# Mutational analysis of a minibinder against a DUF6950 protein

The target was a DUF6950 domain-containing protein from Alphaproteobacteria.

Target sequence: MSSELARDYVALVELIEARMRAPFAWGKRANDCVSFFGAAILAQTGVDRLADLPDWTTQRGALRVLKGLGGLEAAVDGVLTSVPLALAARGDGGLVSTATGPAVMVIEGATLVGPGPAGLVRLPRAAMLRAWSAAG

Starting binder sequence: KLSDEEVDEIFNKAMEIMRNKTAEELDEKDLAVFREVLKVSKEEGLTGSFYPMQDEDKVLERIKQ

This is the structural model for those sequences.
Amino acid sequence: MSSELARDYVALVELIEARMRAPFAWGKRANDCVSFFGAAILAQTGVDRLADLPDWTTQRGALRVLKGLGGLEAAVDGVLTSVPLALAARGDGGLVSTATGPAVMVIEGATLVGPGPAGLVRLPRAAMLRAWSAAG
Amino acid sequence: KLSDEEVDEIFNKAMEIMRNKTAEELDEKDLAVFREVLKVSKEEGLTGSFYPMQDEDKVLERIKQ
């Protein structure tokens, strides 16, 4: 029997549906790619992976928090286990490149999902460069 | 160097473009703003993006041109 906690995929789906038309907003408890991924982990596992971070209210503020952690990848590496891309499952996190730098998105299945400036955005799973287990 | 307000203005300009345009609607002036975000981010030691666009892979190819 696996020692990992069972994931609540119903809660994950409910979160995604609730955010379908939610406005993008900077903040640890708002709706940007880090806070959305943190909310997805919390919904699935009950674990708040953002608990020890300071809040942010702007892009500059968010990026300065990440800079203090060594960048986005190092920040996620500090709280979650990296997994091979082929083994990444629904609800796990995936790193993607964007026109303005790297971001994290949530694996939905054949797509990655995350908040964009005008609502939820989906990219093909194949865009994923690295993956981390939401279980830790 | 750039003030916090100047950095915020550049970042906000990019967000506004992405909020109002699809990847196919972006013109060369829009792409120049995204390149400026990347430049400012590198110069300020800021890394990471918090907002993908729909069809981001197509935008990435155009940024390289």
């Amino acid at each position: 029997m696996s020692s990992e906690l069972a994931r609540d995929y119903v809660a994950l789906v409910e979160l995604i549906e609730a955010r379908m038309r939610a406005p993008f907003a900077w903040g640890k408890r708002a709706n940007d790619c880090v806070s959305f991924f943190g909310a997805a982990i919390l919904a699935q596992t009950g674990v708040d992976r953002l608990a020890d971070l300071p809040d942010w209210t702007t892009q500059r503020g968010a990026l300065r928090v990440l800079k203090g952690l060594g960048g986005l990848e190092a920040a996620v590496d500090g709280v979650l286990t990296s997994v091979p891309l082929a083994l990444a499952a629904r609800g796990d996190g995936g790193l993607v490149s964007t026109a303005t730098g790297p971001a994290v998105m949530v694996i939905e299945g054949a797509t990655l999902v995350g908040p964009g400036p005008a609502g939820l955005v989906r990219l093909p799973r194949a865009a994923m460069l690295r993956a981390w287990s939401a279980a830790g | 160097k750039l003030s916090d307000e100047e950095v915020d203005e550049i970042f906000n300009k990019a967000m506004e473009i992405m909020r109002n345009k699809t990847a196919e609607e972006l013109d060369e002036k829009d792409l120049a703003v995204f390149r400026e975000v990347l430049k400012v981010s590198k110069e300020e030691g800021l890394t990471g993006s918090f907002y993908p666009m729909q069809d981001e892979d197509k935008v990435l190819e155009r940024i390289k041109q």

All structures and binding outcomes described here were predicted by computation, not measured.

## The end of helix 1 and the edge of helix 3

The first step mutated the binder's Met15 to Phe and Met18 to Pro, and the predicted verdict was much weaker binding. Met15, in helix 1, had rested against target Phe24, Trp26 and Pro117, while Met18, in the following loop, had met target Thr100 and Pro117. The variant could not be placed reliably on the target, so the effects of the rigid ring and the backbone-restricting proline could not be separated. The starting design remained the parent.

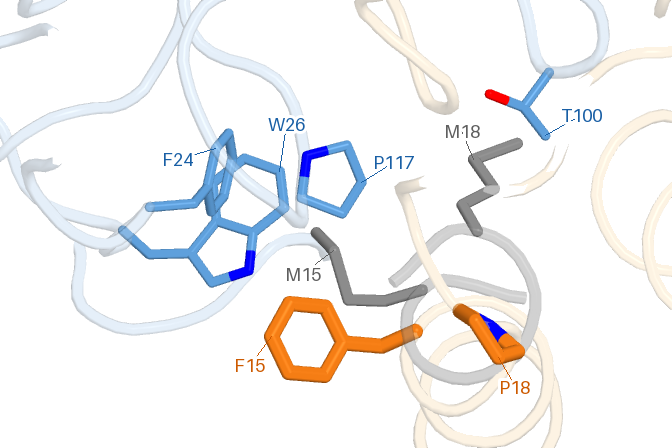
Met15 to Phe and Met18 to Pro laid onto the parent's pose, with old side chains in gray, new ones in orange, and target Phe24, Trp26, Thr100 and Pro117 in blue. Dashes in these pictures mark polar contacts in a single prediction; a bond that most other predictions lack is treated as absent in the text.

The second step's variant, with binder Ile63 mutated to Val, probably bound the target far worse. Ile63, in helix 3, had only grazed target Ala99, and valine is just one carbon smaller. So marginal a contact did not explain why no dependable complex emerged, and the mutation was dropped.

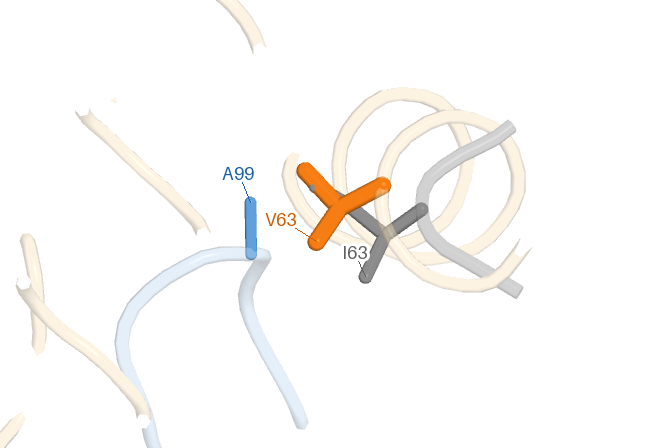
Ile63 to Val laid onto the parent's pose, beside target Ala99.

When the third step mutated binder Met15 to Phe and Lys39 to Arg, binding was likely to be better. Phe15 kept methionine's target partners, Phe24, Trp26 and Pro117, and an aromatic side chain plausibly suited this cluster of rings. Arg39, in helix 2, made no lasting target contact, like the lysine before it, although an indirect contribution could not be excluded. Elsewhere, binder Thr47 gained contact with target Pro102, and binder Arg19 lost its hydrogen bond to the backbone of target Pro117. Both mutations passed into the new parent.

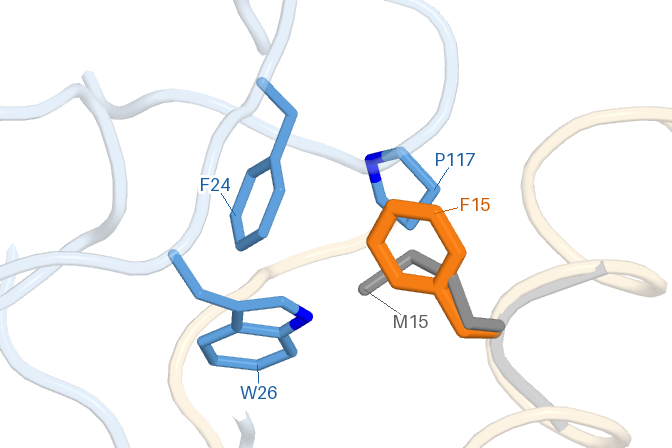
Met15 to Phe beside target Phe24, Trp26 and Pro117.

## The long loop and its flanking helices

In the fourth step, the binder with Arg19 to Phe and Pro52 to Tyr was expected to bind far less avidly than the parent. Arg19 had lain against target Pro117, and Pro52, in the long loop between helices 2 and 3, against target Met105, Pro115 and Val121. Tyrosine may have been too large or too polar for that hydrophobic site, but without a credible bound structure either mutation could have been responsible. Neither was kept.

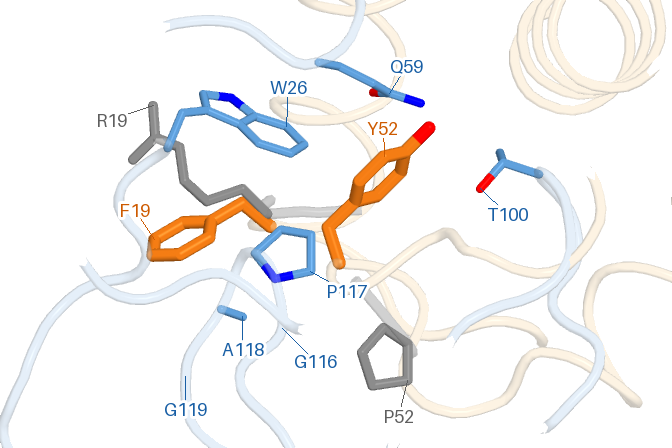
Pro52 to Tyr and Arg19 to Phe laid onto the parent's pose, near target Trp26, Gln59, Thr100 and Pro117.

For the fifth step's variant, binder Leu38 to Phe with Pro52 to Phe, the predicted strength of binding shrank sharply. Leu38, in helix 2, had covered target Ala99 and Thr100, so both mutations put bulky rings where smaller side chains already touched the target. No clear binding mode was found, and the parent stood. Crowding at position 52 would fit both this result and the tyrosine result, although neither aromatic residue was tested alone.

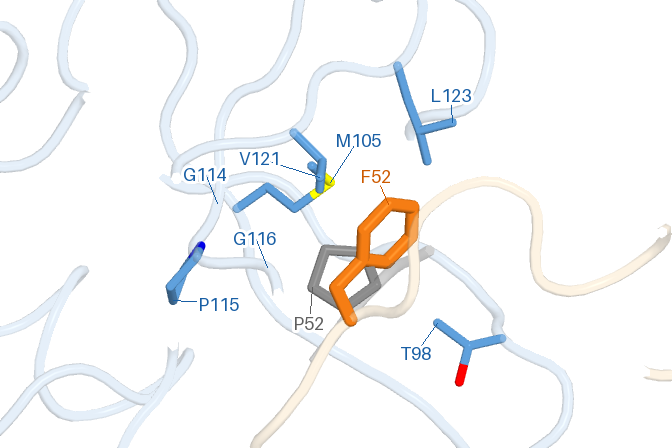
Pro52 to Phe among target Met105, Gly114, Pro115 and Val121.

The sixth step mutated binder Leu46 to Lys and Ile63 to Leu, and the computed verdict was a large loss of binding. Leu46, early in the long loop, had leaned on Leu63, Arg64 and Lys67 of a target helix, where another positive charge could have been repelled. However, a conservative change at binder position 63 had already proved costly on its own. The variant, which had no well-defined placement, was set aside.

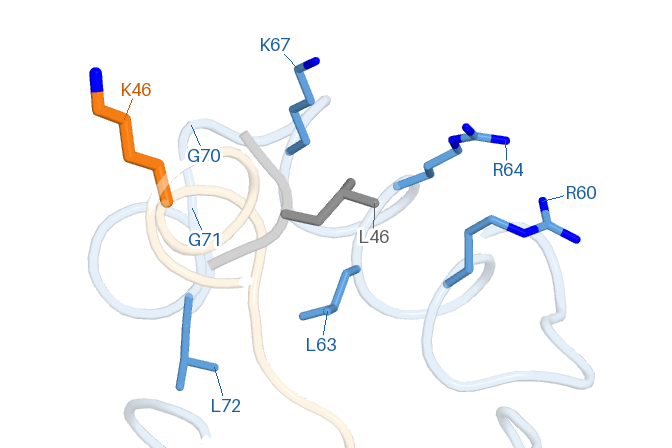
Leu46 to Lys laid onto the parent's pose, near target Arg60, Leu63, Arg64 and Lys67.

The seventh step's variant, binder Gln54 to Trp with Glu56 to Leu, probably bound much more weakly. Gln54 had formed a hydrogen bond to the backbone of target Arg122. Glu56, in helix 3, had formed one to the backbone of target Ala99 while touching Thr98 and Leu123. Leucine's side chain cannot make such a bond, and tryptophan has a very different shape from glutamine, which may explain why the variant found no settled position. The parent was retained.

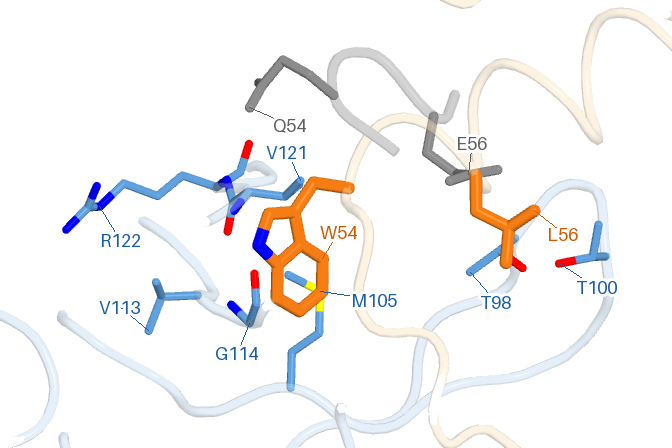
Glu56 to Leu and Gln54 to Trp laid onto the parent's pose, near target Thr98, Met105, Val121 and Arg122.

With binder Phe34 mutated to Val and Ser49 to His in the eighth step, binding was likely to be far poorer. Phe34, in helix 2, had covered target Ala99 and Thr100. Ser49 had sat close against the same target loop, hydrogen bonding to Thr98 and Thr100, touching Gly101 and pairing backbone to backbone with Pro102. Histidine may not have fitted this space, and valine may have fallen short of the loop. No trustworthy complex was available to tell, and both were discarded.

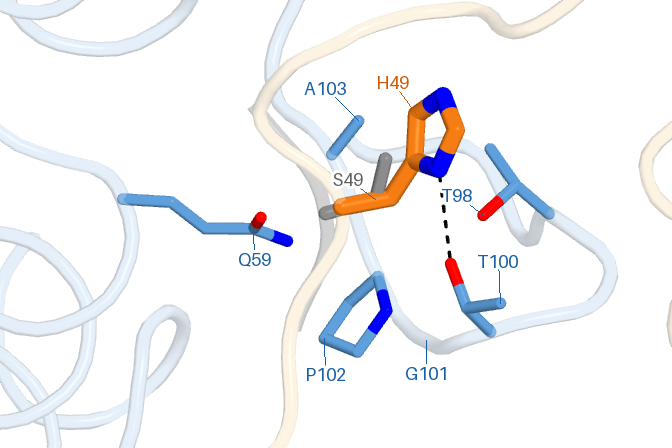
Ser49 to His beside target Thr98, Thr100, Gly101 and Pro102.

## Helix 1 and the adjoining loop

In the ninth step, the binder with Met18 to Pro alone was expected to bind much less avidly than the parent. Met18 had touched target Pro117, and the variant could not be positioned with any certainty. Proline removes both a long side chain and a backbone hydrogen-bond donor, and this parent apparently depended on either the contact or the local loop shape. The parent was unchanged.

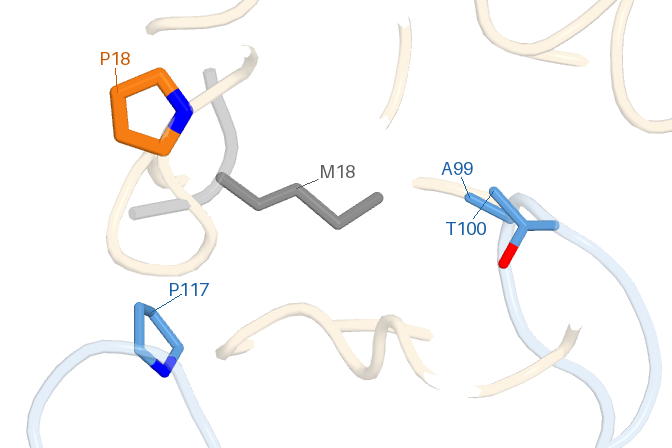
Met18 to Pro near target Ala99, Thr100 and Pro117.

For binder Phe11 to Thr, the tenth step, the modelled strength of binding fell steeply. Phe11 had extended from helix 1 across target Gln59, Arg60 and Leu63, whereas threonine only brushed Gln59. The binder shifted: its Asp8 lost a salt bridge to target Arg60 and its Val37 left target Thr100. New contacts, from binder Asp4 and Asp8 to target Thr58 and from the binder's Leu2 backbone to target Arg60, evidently did not compensate. The large ring appeared to hold helix 1 in register, and Phe11 stayed.

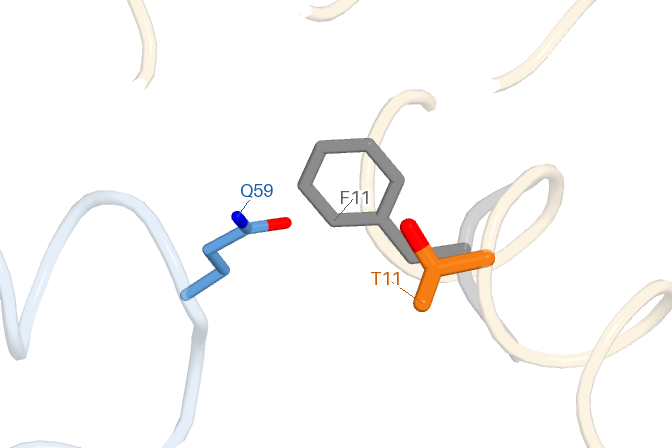
Phe11 to Thr beside target Gln59, with the old binder laid onto the new pose.

The eleventh step mutated binder Phe15 to Arg and Gln54 to Met, and predicted binding worsened greatly. Arginine brought a flexible, charged group to the nonpolar patch of target Phe24, Trp26 and Pro117, while methionine removed the amide that had bonded to the backbone of target Arg122. Either could have accounted for the lack of a convincing complex, and neither was carried forward.

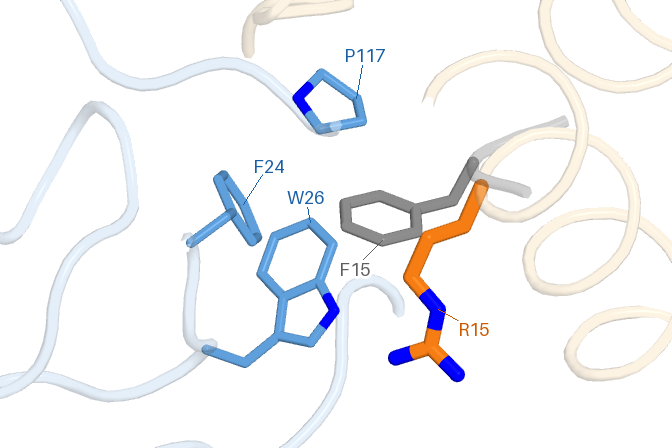
Phe15 to Arg laid onto the parent's pose, beside target Phe24, Trp26 and Pro117.

## Around the target's Thr98 to Met105 segment

In the twelfth step, the binder with Leu38 to Arg and Pro52 to Leu was expected to bind more avidly than the parent. Arg38 preserved the contacts with target Ala99 and Thr100 and added hydrogen bonds to the backbone of Thr98 and Ala99, as its aliphatic stem and polar tip allow. Leu52 retained target Met105, Pro115 and Val121 and also reached Cys33 and Gly114, suggesting that a branched aliphatic chain filled a site ill suited to aromatic rings.

Helix 1 adjusted as well. Binder Asp8 gained a salt bridge to target Arg64, and binder Asn12 and the Phe11 backbone bonded to target Gln59, while binder Asp4 and Val7 left target Arg60. The credit could not be divided between the two mutations, and both entered the new parent.

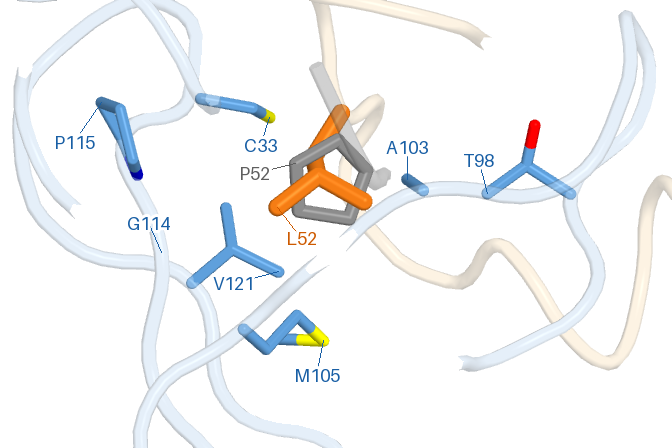
Pro52 to Leu among target Cys33, Met105, Gly114, Pro115 and Val121.

The thirteenth step's variant, binder Thr47 to Ser with Glu56 to Tyr, probably bound far worse. Thr47 had shared a backbone hydrogen bond with target Leu72, but Ser47 only skimmed target Gln59, Leu63 and Thr100. Tyr56 lay against target Thr100, giving up glutamate's contacts with Thr98 and Leu123 and its bond to the Ala99 backbone. Helix 1 also lost its newly gained bonds to target Gln59 and Arg64. Losing polar anchors at both ends of the long loop may have loosened the wider interface, and the parent was kept.

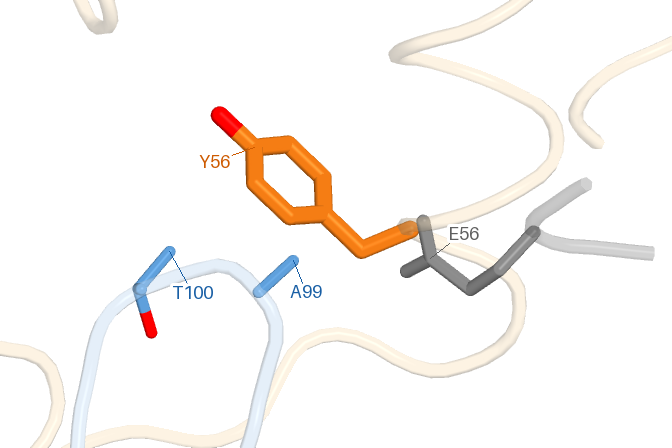
Glu56 to Tyr beside target Ala99 and Thr100, with the old binder laid onto the new pose.

When the fourteenth step mutated binder Phe15 to Met and Val59 to Ile, binding was likely to be poorer. Met15 still met target Phe24 and Trp26, while Ile59, in helix 3, touched target Ala99 more lightly than valine had. Bonds from binder Asp8, Phe11 and Arg38 to target Arg64, Gln59 and Ala99, respectively, were lost. The result agreed with the third step in suggesting a preference for phenylalanine at position 15, again without isolating it. Neither mutation was adopted.

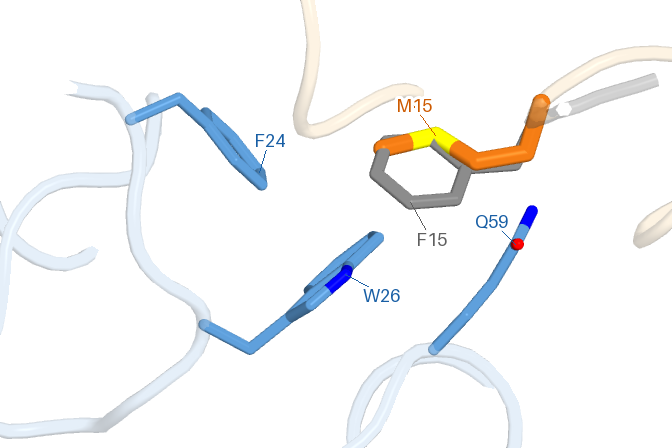
Phe15 to Met beside target Phe24, Trp26 and Gln59.

For binder Met18 to Pro, made on the current parent in the fifteenth step, the predicted strength of binding grew. Met18 had touched target Thr100, whereas Pro18 had no persistent target partner. Binder Asp4 gained a salt bridge to target Lys67, and binder Arg19 and Ser49 settled against target Pro117 and Thr100. In exchange, binder Glu44 lost its salt bridge to Lys67, Leu46 left target Leu63, and Arg38 lost its bond to the backbone of target Ala99.

These exchanges did not clearly explain the gain, which may have come from a stiffer loop. The same mutation had been very damaging in the ninth step, on a parent lacking only Arg38 and Leu52, so its effect depended on one or both of them. Pro18 was carried forward.

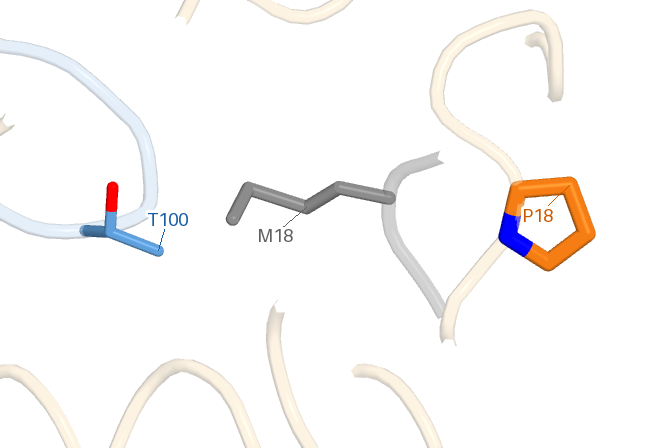
Met18 to Pro near target Thr100.

## The target's basic helix and the pocket beside Trp26

The sixteenth step mutated binder Asp8 to Asn and Leu46 to Pro, and the modelled verdict was much weaker binding. Binder Asp8 had formed salt bridges with target Arg60 and Arg64, and Leu46 had rested on target Lys67. In the variant the binder moved, its Asn8 bonding instead to the target's own Asp8 and the backbone of Tyr9 and Val10, while Pro46 made no sustained contact. Loss of the charge, distortion of the loop or both may have released it from the basic helix. The variant was rejected.

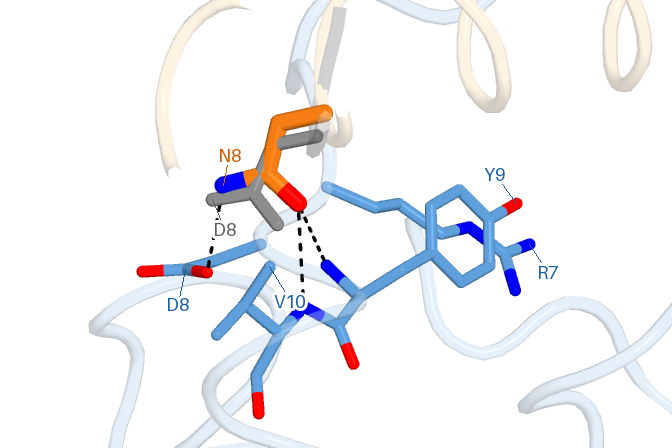
Binder Asp8 to Asn near target Arg7, Asp8, Tyr9 and Val10, with the old binder laid onto the new pose.

The seventeenth step's variant, binder Phe34 to Gln with Phe50 to Leu, probably bound far more weakly. Phe50, in the long loop, had occupied a pocket lined by target Trp26, Asp32, Val34, Trp56, Ala62 and Leu66, its backbone bonded to that of Cys33. Leucine may have underfilled the pocket, while glutamine removed the aromatic cover from target Ala99 and Thr100. No reliable arrangement was obtained, and both phenylalanines were retained.

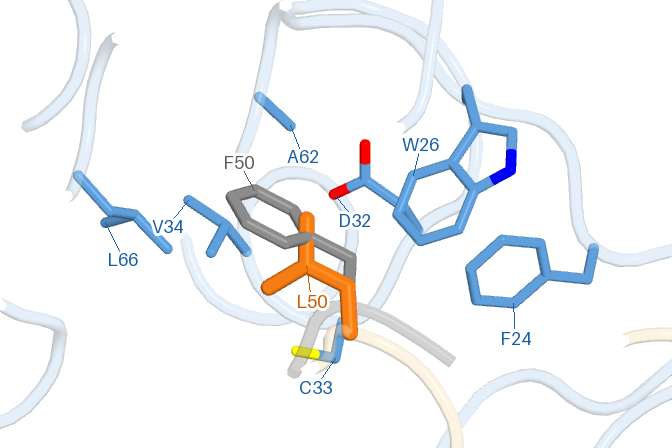
Phe50 to Leu among target Trp26, Cys33, Val34, Ala62 and Leu66.

With binder Gly48 mutated to Tyr in the eighteenth step, binding was likely to be much poorer. Gly48 had made only glancing contact with target Leu66, Leu72, Thr100 and Pro102, yet the variant had no definite binding mode. The loop may have lacked room for a large side chain here, or needed backbone angles that favor glycine. The parent stood.

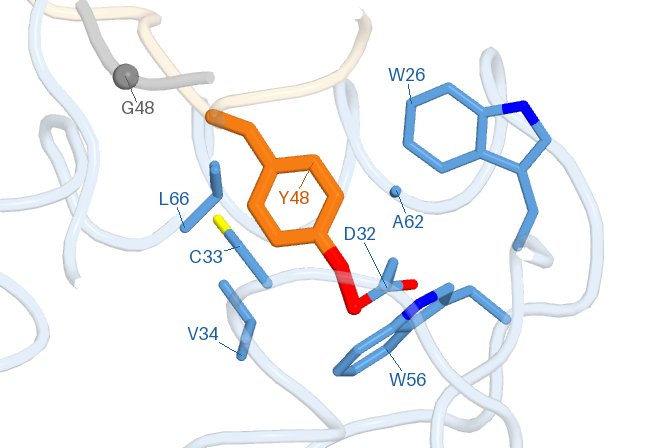
Gly48 to Tyr near target Trp26, Val34, Trp56 and Leu66.

In the nineteenth step, the binder with Ser49 to Asn and Phe50 to Gln was expected to bind far less avidly than the parent. Ser49 had fitted against target Thr100 and Gly101, bonding to Thr100 and the Pro102 backbone, and asparagine, like histidine earlier, may have been too large. Glutamine offered a polar amide to the mostly hydrophobic pocket that had held Phe50. The variant could not be seated convincingly, and neither mutation was kept.

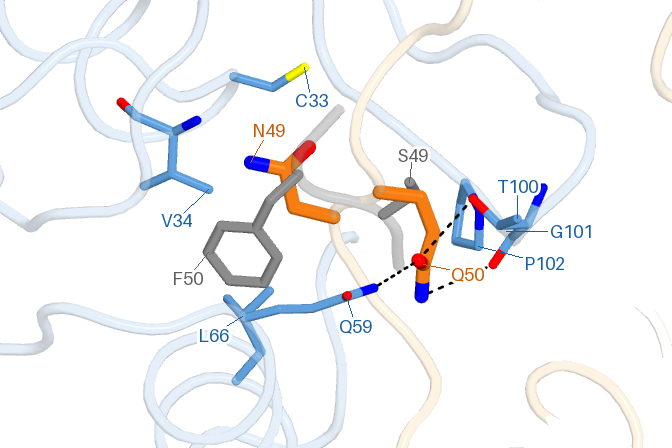
Phe50 to Gln and Ser49 to Asn near target Cys33, Val34, Leu66, Thr100 and Pro102.

## The interface as a whole

The best design came from the fifteenth step and was predicted to bind far better than the starting binder, with a confidently modelled interface. It carried Met15 to Phe, Met18 to Pro, Leu38 to Arg, Lys39 to Arg and Pro52 to Leu.

Final binder sequence: KLSDEEVDEIFNKAFEIPRNKTAEELDEKDLAVFREVRRVSKEEGLTGSFYLMQDEDKVLERIKQ

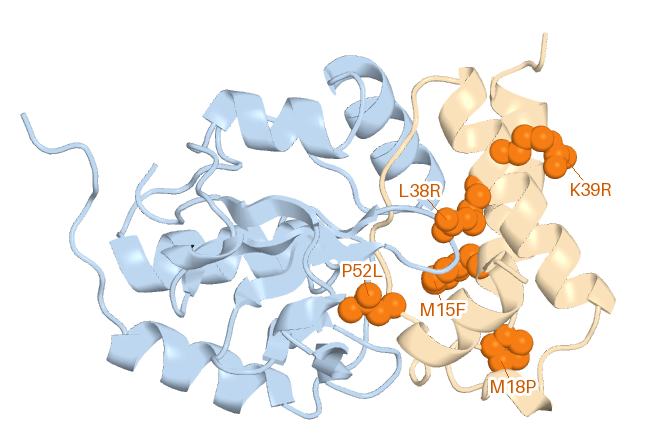
The final complex, with the target in pale blue, the binder in pale orange and the side chains that differ from the start as orange spheres.

The predictions favored a long binder loop that paired its backbone with target Leu72, Pro102 and Cys33. In that loop they favored small residues at positions 48 and 49, phenylalanine at 50 for the pocket beside target Trp26, and leucine at 52 against target Met105. Along helix 1 they favored acidic residues at 4 and 8 facing target Arg60, Arg64 and Lys67, a large ring at 11 against target Leu63, and another at 15 against target Phe24 and Trp26. The target's Thr98 to Thr100 loop was best served by nonpolar cover from binder Phe34 and hydrogen bonds from binder Arg38, Ser49 and Glu56.

The predictions disfavored threonine at binder position 11, tyrosine at 48 and valine at 63, each tested alone, and they favored proline at 18 only once Arg38 and Leu52 were present. On the weaker evidence of paired mutations, they also argued against aromatic residues at 52, larger residues at 49, loss of the ring at 50 or the charge at 8, lysine or proline at 46, and hydrophobic replacements for the hydrogen-bonding side chains at 54 and 56.